The target is L-fucose mutarotase 3.

Target sequence: MALKNIPGILCPDLLWILSAMGHGDEIAIVDKNFSACRVSKKTVSGKLVSMNAASATDAIEAILAVMPLDHFVEQPLMHMEDPDQPGIMLSVHADVELLCSGAEKRSITSRPIERFAYYPMAESCFAVVQTGEIRPYGNFILKKGVV

Starting minibinder sequence: DLEENFERRGDVVIEEYKKPSELIKFLERVARVFGMPPGESPLLEEARKYILEHFDDPDYKEKLKELFRKFAKELLEKYGR

Structure prediction before any mutation:
């Protein structure tokens, strides 16, 4: 599907999802081992997009090229924390935080979510995107803003 | 502060990446999300060359962190607004 100024890895279903989300809606971006099929069926859209060849950072970079992050909350980026290292930013978390800060051109800090609290929060998202991310706890939520 | 955020989080990424290609991809990705045109950063080229030539040096990570801080400052000054 050829569109100007749209990253090529954004498939039609993902473009629909990103367009259909309203201000304040959230999207979950999860690693290759996440129970994405089960969780996605409970989301608002019931949609799962698989991006098996993309890391979390590849997927999020592409999404950030077209989707603004919410400016009305302090932390429109959230991540699943390692339960054995609460409060610690893993490299996958730091990488995504820098991407979001760069794309928004302002300081974005990621809000840690306790591992088991992540699942009901992901179920409340609009959709789930499952990536091929191999780093543990490479699971995120992005909150859509306004242009 | 965006510069402080980049300094702290860049340190985490540089400490944990194990391959030169991963570090180069990281730097290139940071440049892209700021909207830097391809080939416009002498500091990015310097960092890429440093990674390829010095990955095995004992002080490699500390010197790369210094280069990244300069690179991030350039990005913020030229493309941060």

All the structures and binding effects described here are computed predictions, and none has been measured.

## Design 1: Glu16 and Phe34

With leucine in place of Glu16 and tyrosine in place of Phe34, the binder ranks lower than the starting design. The start remains the parent, meaning the best design so far, on which the next is built. In it, Glu16 rests against the target's Ser91 and Phe34 against its Gly102. The mutant has no reliable placement on the target, so contacts cannot show which mutation is responsible.

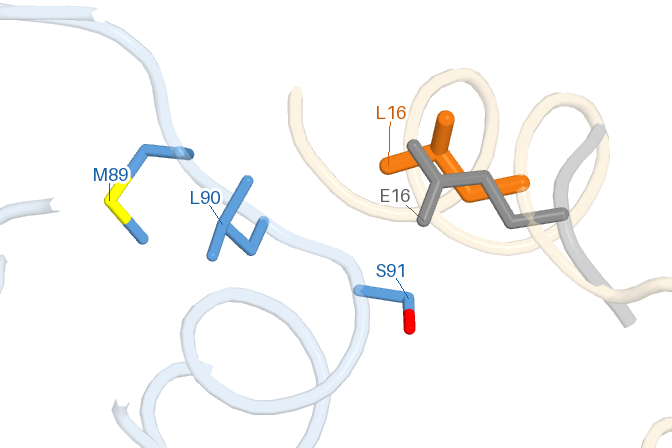
Leucine (orange) in place of the binder's Glu16 (gray), with target residues Met89, Leu90 and Ser91 in blue. Here and below, any dashes link polar atoms that lie close in one sampled model; a bond that most other predictions lack is treated as absent in the text.

## Design 2: Phe26

Methionine in place of Phe26 is predicted to strengthen binding, and this design becomes the parent. From the binder's second helix, phenylalanine touches the target's Asp95 and Leu98, whereas methionine touches Asp95 and Leu99. A flexible hydrophobic chain may follow this surface better than a rigid ring. Nearby, the binder's Val33 trades contact with the target's Glu61 for Ala103.

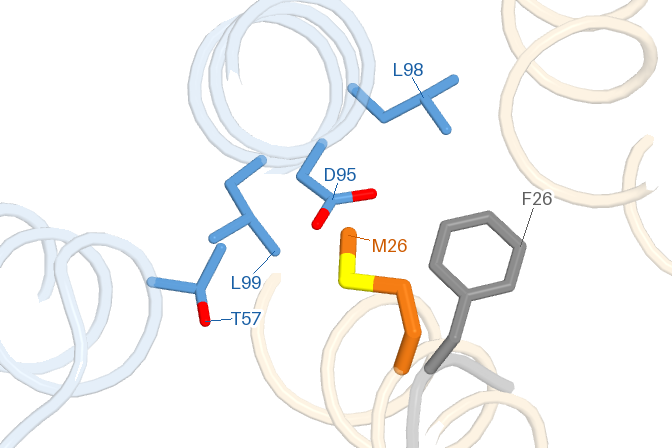
Methionine in place of Phe26, with target residues Asp95, Leu98 and Leu99.

## Design 3: Asn5 and Val33

Tyrosine in place of Asn5 and glutamine in place of Val33 make a far poorer predicted binder. In the parent, Asn5 hydrogen-bonds to the target's Ser101, while Val33 sits against its Leu99, Gly102 and Ala103. No convincing complex emerges for the mutant. Tyrosine may be too bulky, or glutamine too polar for that patch.

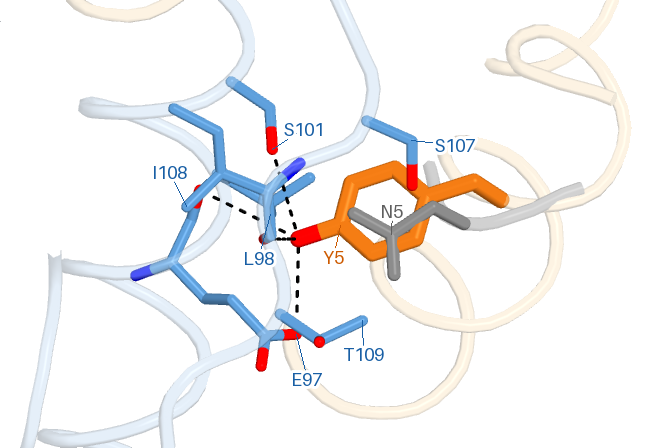
Tyrosine in place of Asn5, with target residues including Glu97, Ser101 and Ser107.

## Design 4: Arg9

Lysine in place of Arg9, in the first helix, is predicted to weaken binding. Lysine keeps the salt bridge to the target's Glu97 and the contact with Leu98, but loses Met89 and Ala94. Charge alone seems insufficient: arginine's longer reach and broad, flat end probably supply useful packing.

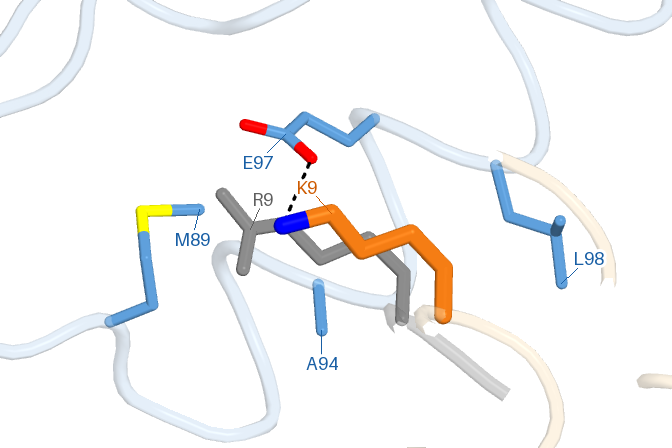
Lysine in place of Arg9, with target residues Met89, Ala94, Glu97 and Leu98.

## Design 5: Asp1 and Tyr17

With leucine in place of Asp1 and phenylalanine in place of Tyr17, the design is less likely to bind, by the model. Position 1 only grazes the target's Ser107 either way. Tyr17, in the loop after the first helix, hydrogen-bonds to the target's Asp95, while phenylalanine lacks the hydroxyl and makes no lasting contact. That loss is the likelier cause, though it is not tested alone.

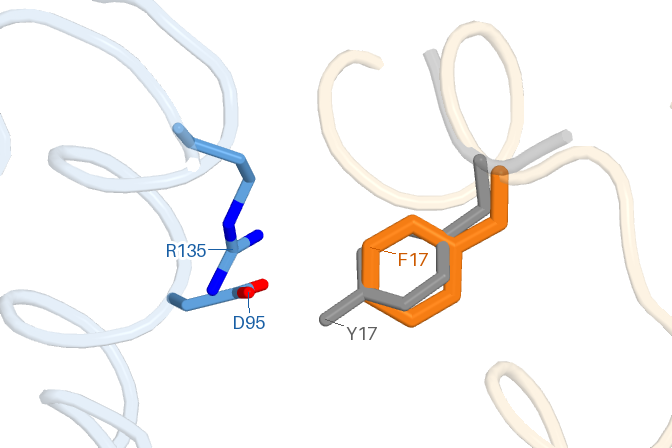
Phenylalanine in place of Tyr17, with target residues Asp95 and Arg135.

## Design 6: Phe34

Histidine in place of Phe34 is predicted to diminish binding sharply. The parent's phenylalanine lies against the target's Gly102, where the absence of a side chain lets a ring approach the helix backbone. The mutant cannot be placed with confidence, but histidine's smaller, more polar ring plausibly covers this spot poorly.

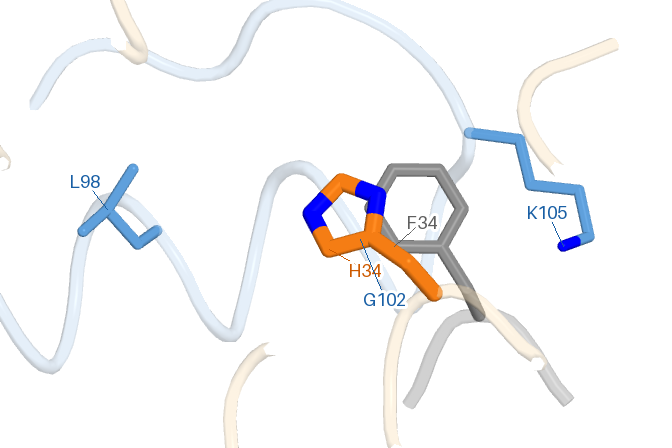
Histidine in place of Phe34, with target residues Leu98, Gly102 and Lys105.

## Design 7: Arg29 and Val30

A design with phenylalanine in place of Arg29 and threonine in place of Val30 ranks far lower. In the parent's second helix, Arg29 forms salt bridges with the target's Asp58 and Glu61 and lies against Thr57 and Leu99. Val30 merely brushes the target's Leu98 and Leu99. The mutant's binding position is uncertain, but phenylalanine cannot pair with acidic residues, making it the stronger suspect.

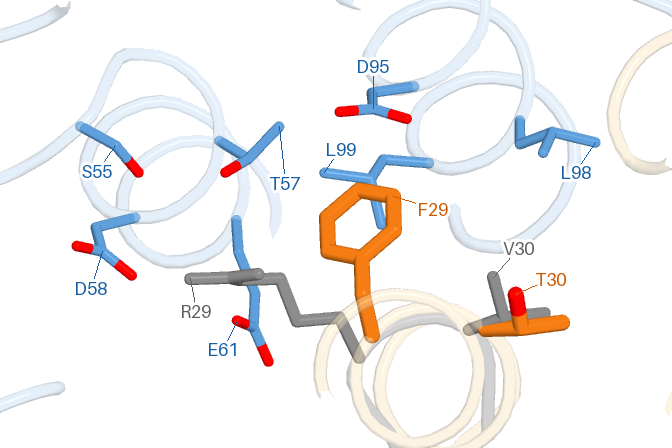
Phenylalanine in place of Arg29 and threonine in place of Val30, overlaid on the parent's pose, with target residues including Asp58, Glu61 and Leu99.

## Design 8: Val33

Isoleucine in place of Val33 gives a poorer predicted binder. It still touches the target's Gly102 and Ala103 but loses Leu99. Both side chains are hydrophobic and branched, so the problem is probably shape, with the extra carbon fitting less neatly against the target helix.

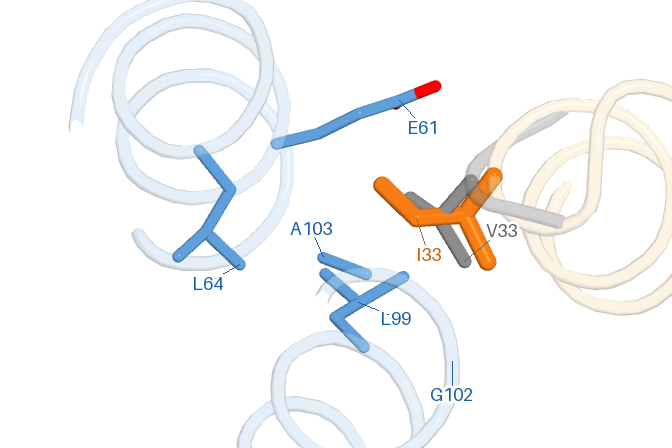
Isoleucine in place of Val33, with target residues including Leu99, Gly102 and Ala103.

## Design 9: Val12 and Met26

Tryptophan in place of Val12, together with valine in place of Met26, is predicted to weaken binding greatly. In the parent, Val12 meets the target's Ala94, and Met26 reaches its Asp95 and Leu99. The mutant yields no dependable complex. Tryptophan may crowd a close approach, valine may be too short to substitute for methionine, or both.

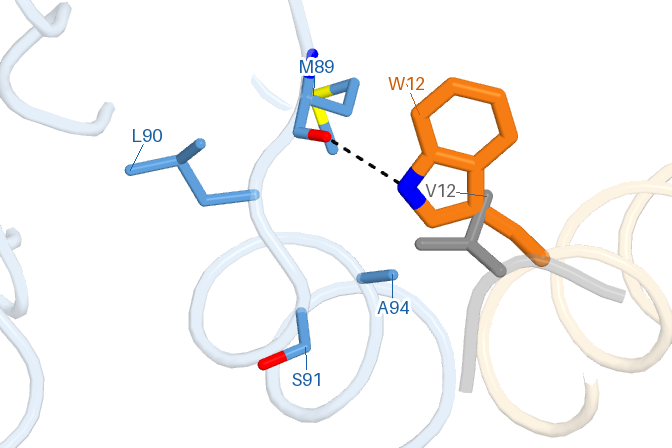
Tryptophan in place of Val12, with target residues Met89, Leu90, Ser91 and Ala94.

## Design 10: Arg9 and Arg29

With leucine in place of Arg9 and histidine in place of Arg29, the binder ranks lower. Leucine retains much of the packing but loses the target's Met89 and the salt bridge to Glu97. Histidine makes hydrogen bonds to the target's Asp58 and Glu61 where arginine makes salt bridges. The binder's Arg8 and Lys25 now pair with Glu97 and Asp58, respectively, apparently without making up the difference.

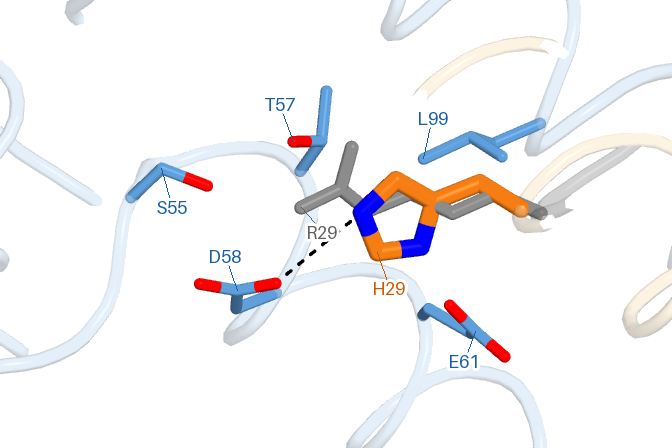
Histidine in place of Arg29, with target residues including Thr57, Asp58 and Glu61.

## Design 11: Glu16 and Arg81

Glutamine in place of Glu16 and tyrosine in place of Arg81 are predicted to boost binding, and both carry forward. Gln16 keeps the contact with the target's Ser91 and adds a hydrogen bond to its backbone, while the binder's Asn5 gains one to the target's Glu97. Position 81 only skims the target's Lys105 before and after. A neutral amide that both donates and accepts hydrogen bonds may suit Ser91 better, although neither mutation is tested separately.

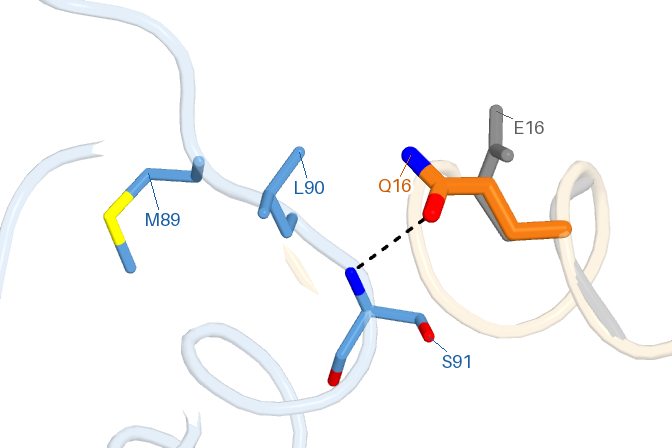
Glutamine in place of Glu16, with target residues Met89, Leu90 and Ser91.

## Design 12: Leu2 and Arg9

Valine in place of Leu2 and isoleucine in place of Arg9 leave the design less likely to bind, by the model. The shorter valine keeps the target's Ser107 but loses Arg106. Isoleucine, like leucine before it, gives up the target's Met89 and the Glu97 salt bridge, and the binder's Arg8 again steps in. The pattern suggests that position 9 needs both reach and charge.

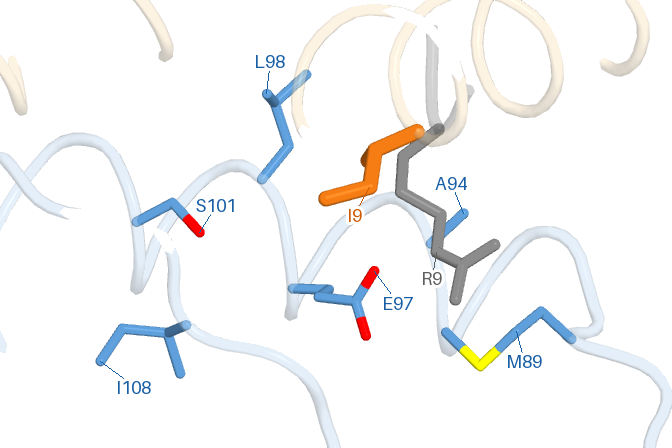
Isoleucine in place of Arg9, with target residues including Met89, Glu97 and Leu98.

## Design 13: Glu22 and Glu66

With aspartate in place of Glu22 and lysine in place of Glu66, the design ranks higher and becomes the parent. These positions, in the second and fourth helices, make no persistent contact with the target before or after. Elsewhere, the binder's Val13 loses touch with the target's Asp95. The contacts do not explain the gain.

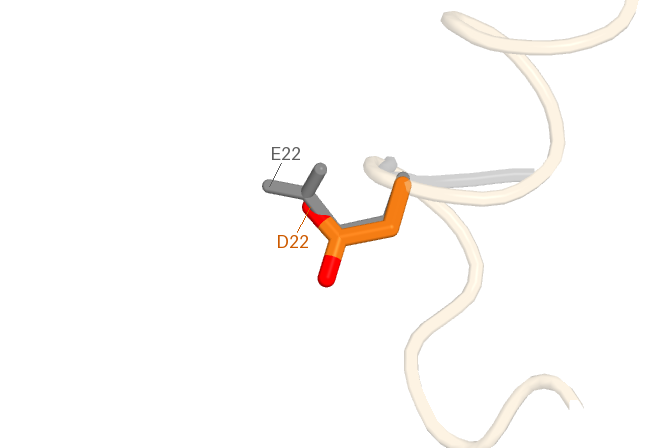
Aspartate in place of Glu22, with no target residue near enough to show.

## Design 14: Asp1 and Arg29

Isoleucine in place of Asp1 and serine in place of Arg29 produce a much poorer predicted binder. Isoleucine scarcely reaches the target's Ser107. Serine hydrogen-bonds to the target's Glu61, but the salt bridges to Asp58 and Glu61 disappear, along with the packing against Thr57 and Leu99. A short, neutral side chain probably cannot serve this acidic patch.

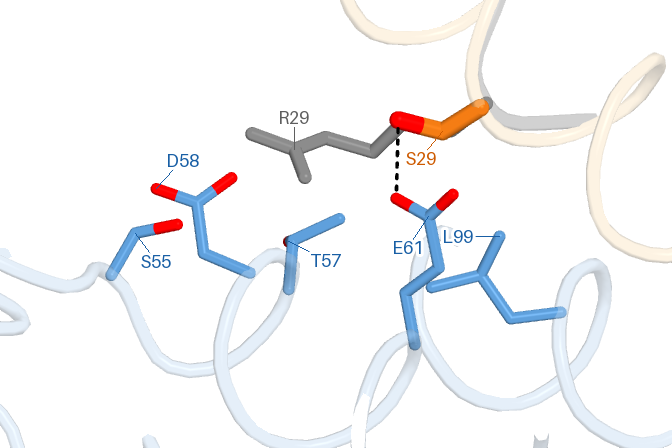
Serine in place of Arg29, with target residues including Asp58, Glu61 and Leu99.

## Design 15: Asp1 and Tyr81

Leucine in place of Asp1 and aspartate in place of Tyr81 make a better predicted binder, and both join the parent. Position 1 has no stable target contact, and position 81 stays at the fringe of the target's Lys105. The binder's Leu2 shifts from the target's Ser107 to Ser101 and Lys105, while Gln16 loses its bond to the target's backbone. Aspartate may benefit from the positive charge of Lys105, but the contacts offer no clear explanation.

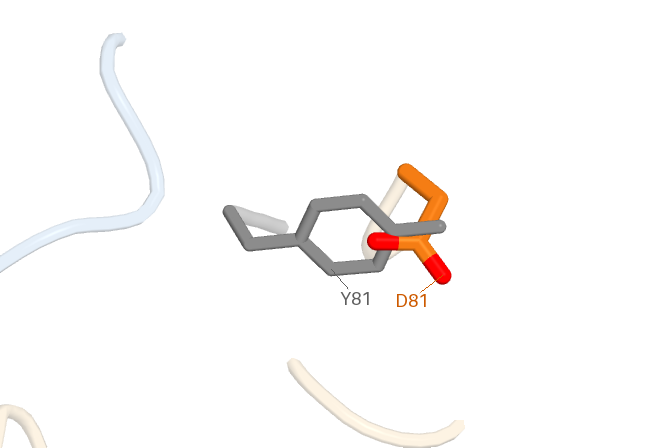
Aspartate in place of Tyr81, with the previous binder overlaid on the new pose and no target residue near enough to show.

## Design 16: Arg29

Leucine in place of Arg29 is predicted to weaken binding severely. Leucine cannot reproduce the salt bridges to the target's Asp58 and Glu61, and the model finds no trustworthy arrangement for the complex. This single mutation isolates the importance of Arg29, which the earlier paired mutations only suggest.

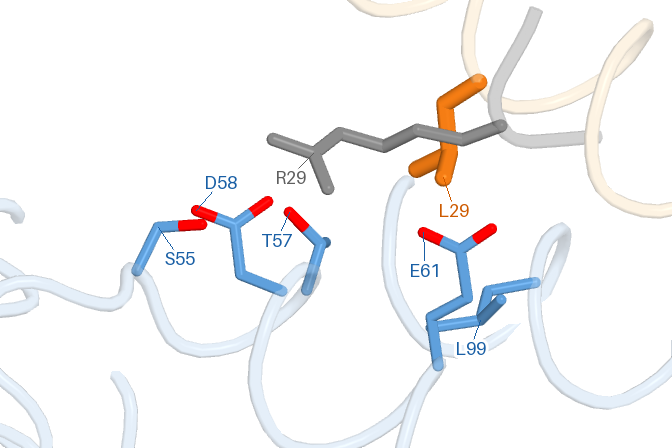
Leucine in place of Arg29, with target residues including Thr57, Asp58 and Glu61.

## Design 17: Phe6 and Val13

With tyrosine in place of Phe6 and isoleucine in place of Val13, the binder ranks far lower. In the parent's first helix, Phe6 leans on the target's Leu98 and Val13 on its Ala94. Neither replacement holds a steady contact, and the binder's Leu2 also loses its packing. Even small additions, a hydroxyl or a carbon, may unseat this closely fitted helix.

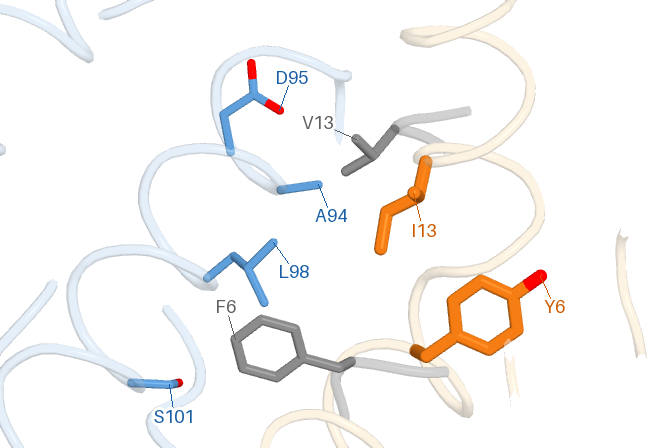
Isoleucine in place of Val13 and tyrosine in place of Phe6, with target residues Ala94, Asp95, Leu98 and Ser101.

## Design 18: Glu4 and Met26

Lysine in place of Glu4 and phenylalanine in place of Met26 are predicted to diminish binding greatly. Position 4 makes no sustained contact with either side chain. Phenylalanine returns to the target's Leu98 at the expense of Leu99, and the binder's Gln16 loses its hydrogen bond to the target's Ser91. This agrees with the preference for methionine in design 2, though the lysine may add to the drop.

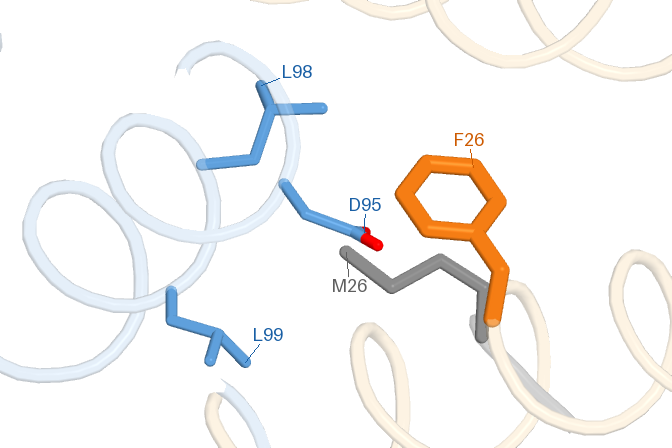
Phenylalanine in place of Met26, with target residues Asp95, Leu98 and Leu99.

## What the target wants

Design 15 is the best overall, ranking far higher than the start and with a confidently predicted interface. It differs from the start by carrying Leu1, Gln16, Asp22, Met26, Lys66 and Asp81.

Final sequence: LLEENFERRGDVVIEQYKKPSDLIKMLERVARVFGMPPGESPLLEEARKYILEHFDDPDYKEKLKKLFRKFAKELLEKYGD

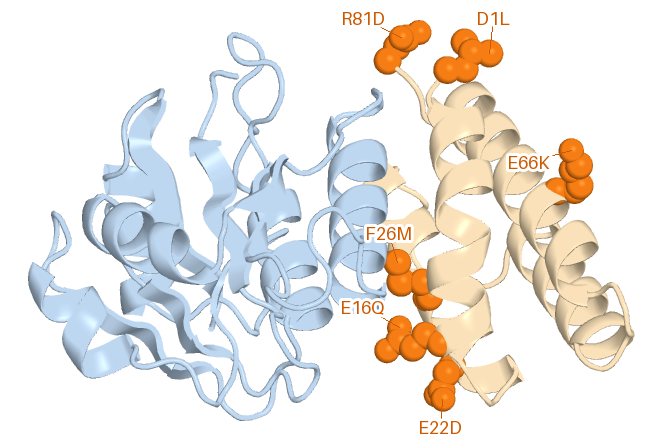
The final complex, with the target in pale blue, the binder in pale orange and side chains that differ from the start as orange spheres.

The predictions favor a close hydrophobic fit along the target helix that runs through Ala94, Leu98, Leu99 and Gly102. On the binder, that means phenylalanines at 6 and 34, small valines at 12, 13 and 33, and flexible methionine at 26. Single mutations support the choices at 26, 33 and 34, while the others rest on paired changes.

Around this core, they favor arginine at 29 for the target's Asp58 and Glu61, and arginine at 9 for its Glu97 and Met89. More tentatively, they favor hydrogen bonds from glutamine at 16 to the target's Ser91 and from tyrosine at 17 to its Asp95. The changes to avoid, by these predictions, are shortening or neutralizing either arginine and adding bulk or polarity to the hydrophobic face, where even a conservative swap can rank lower.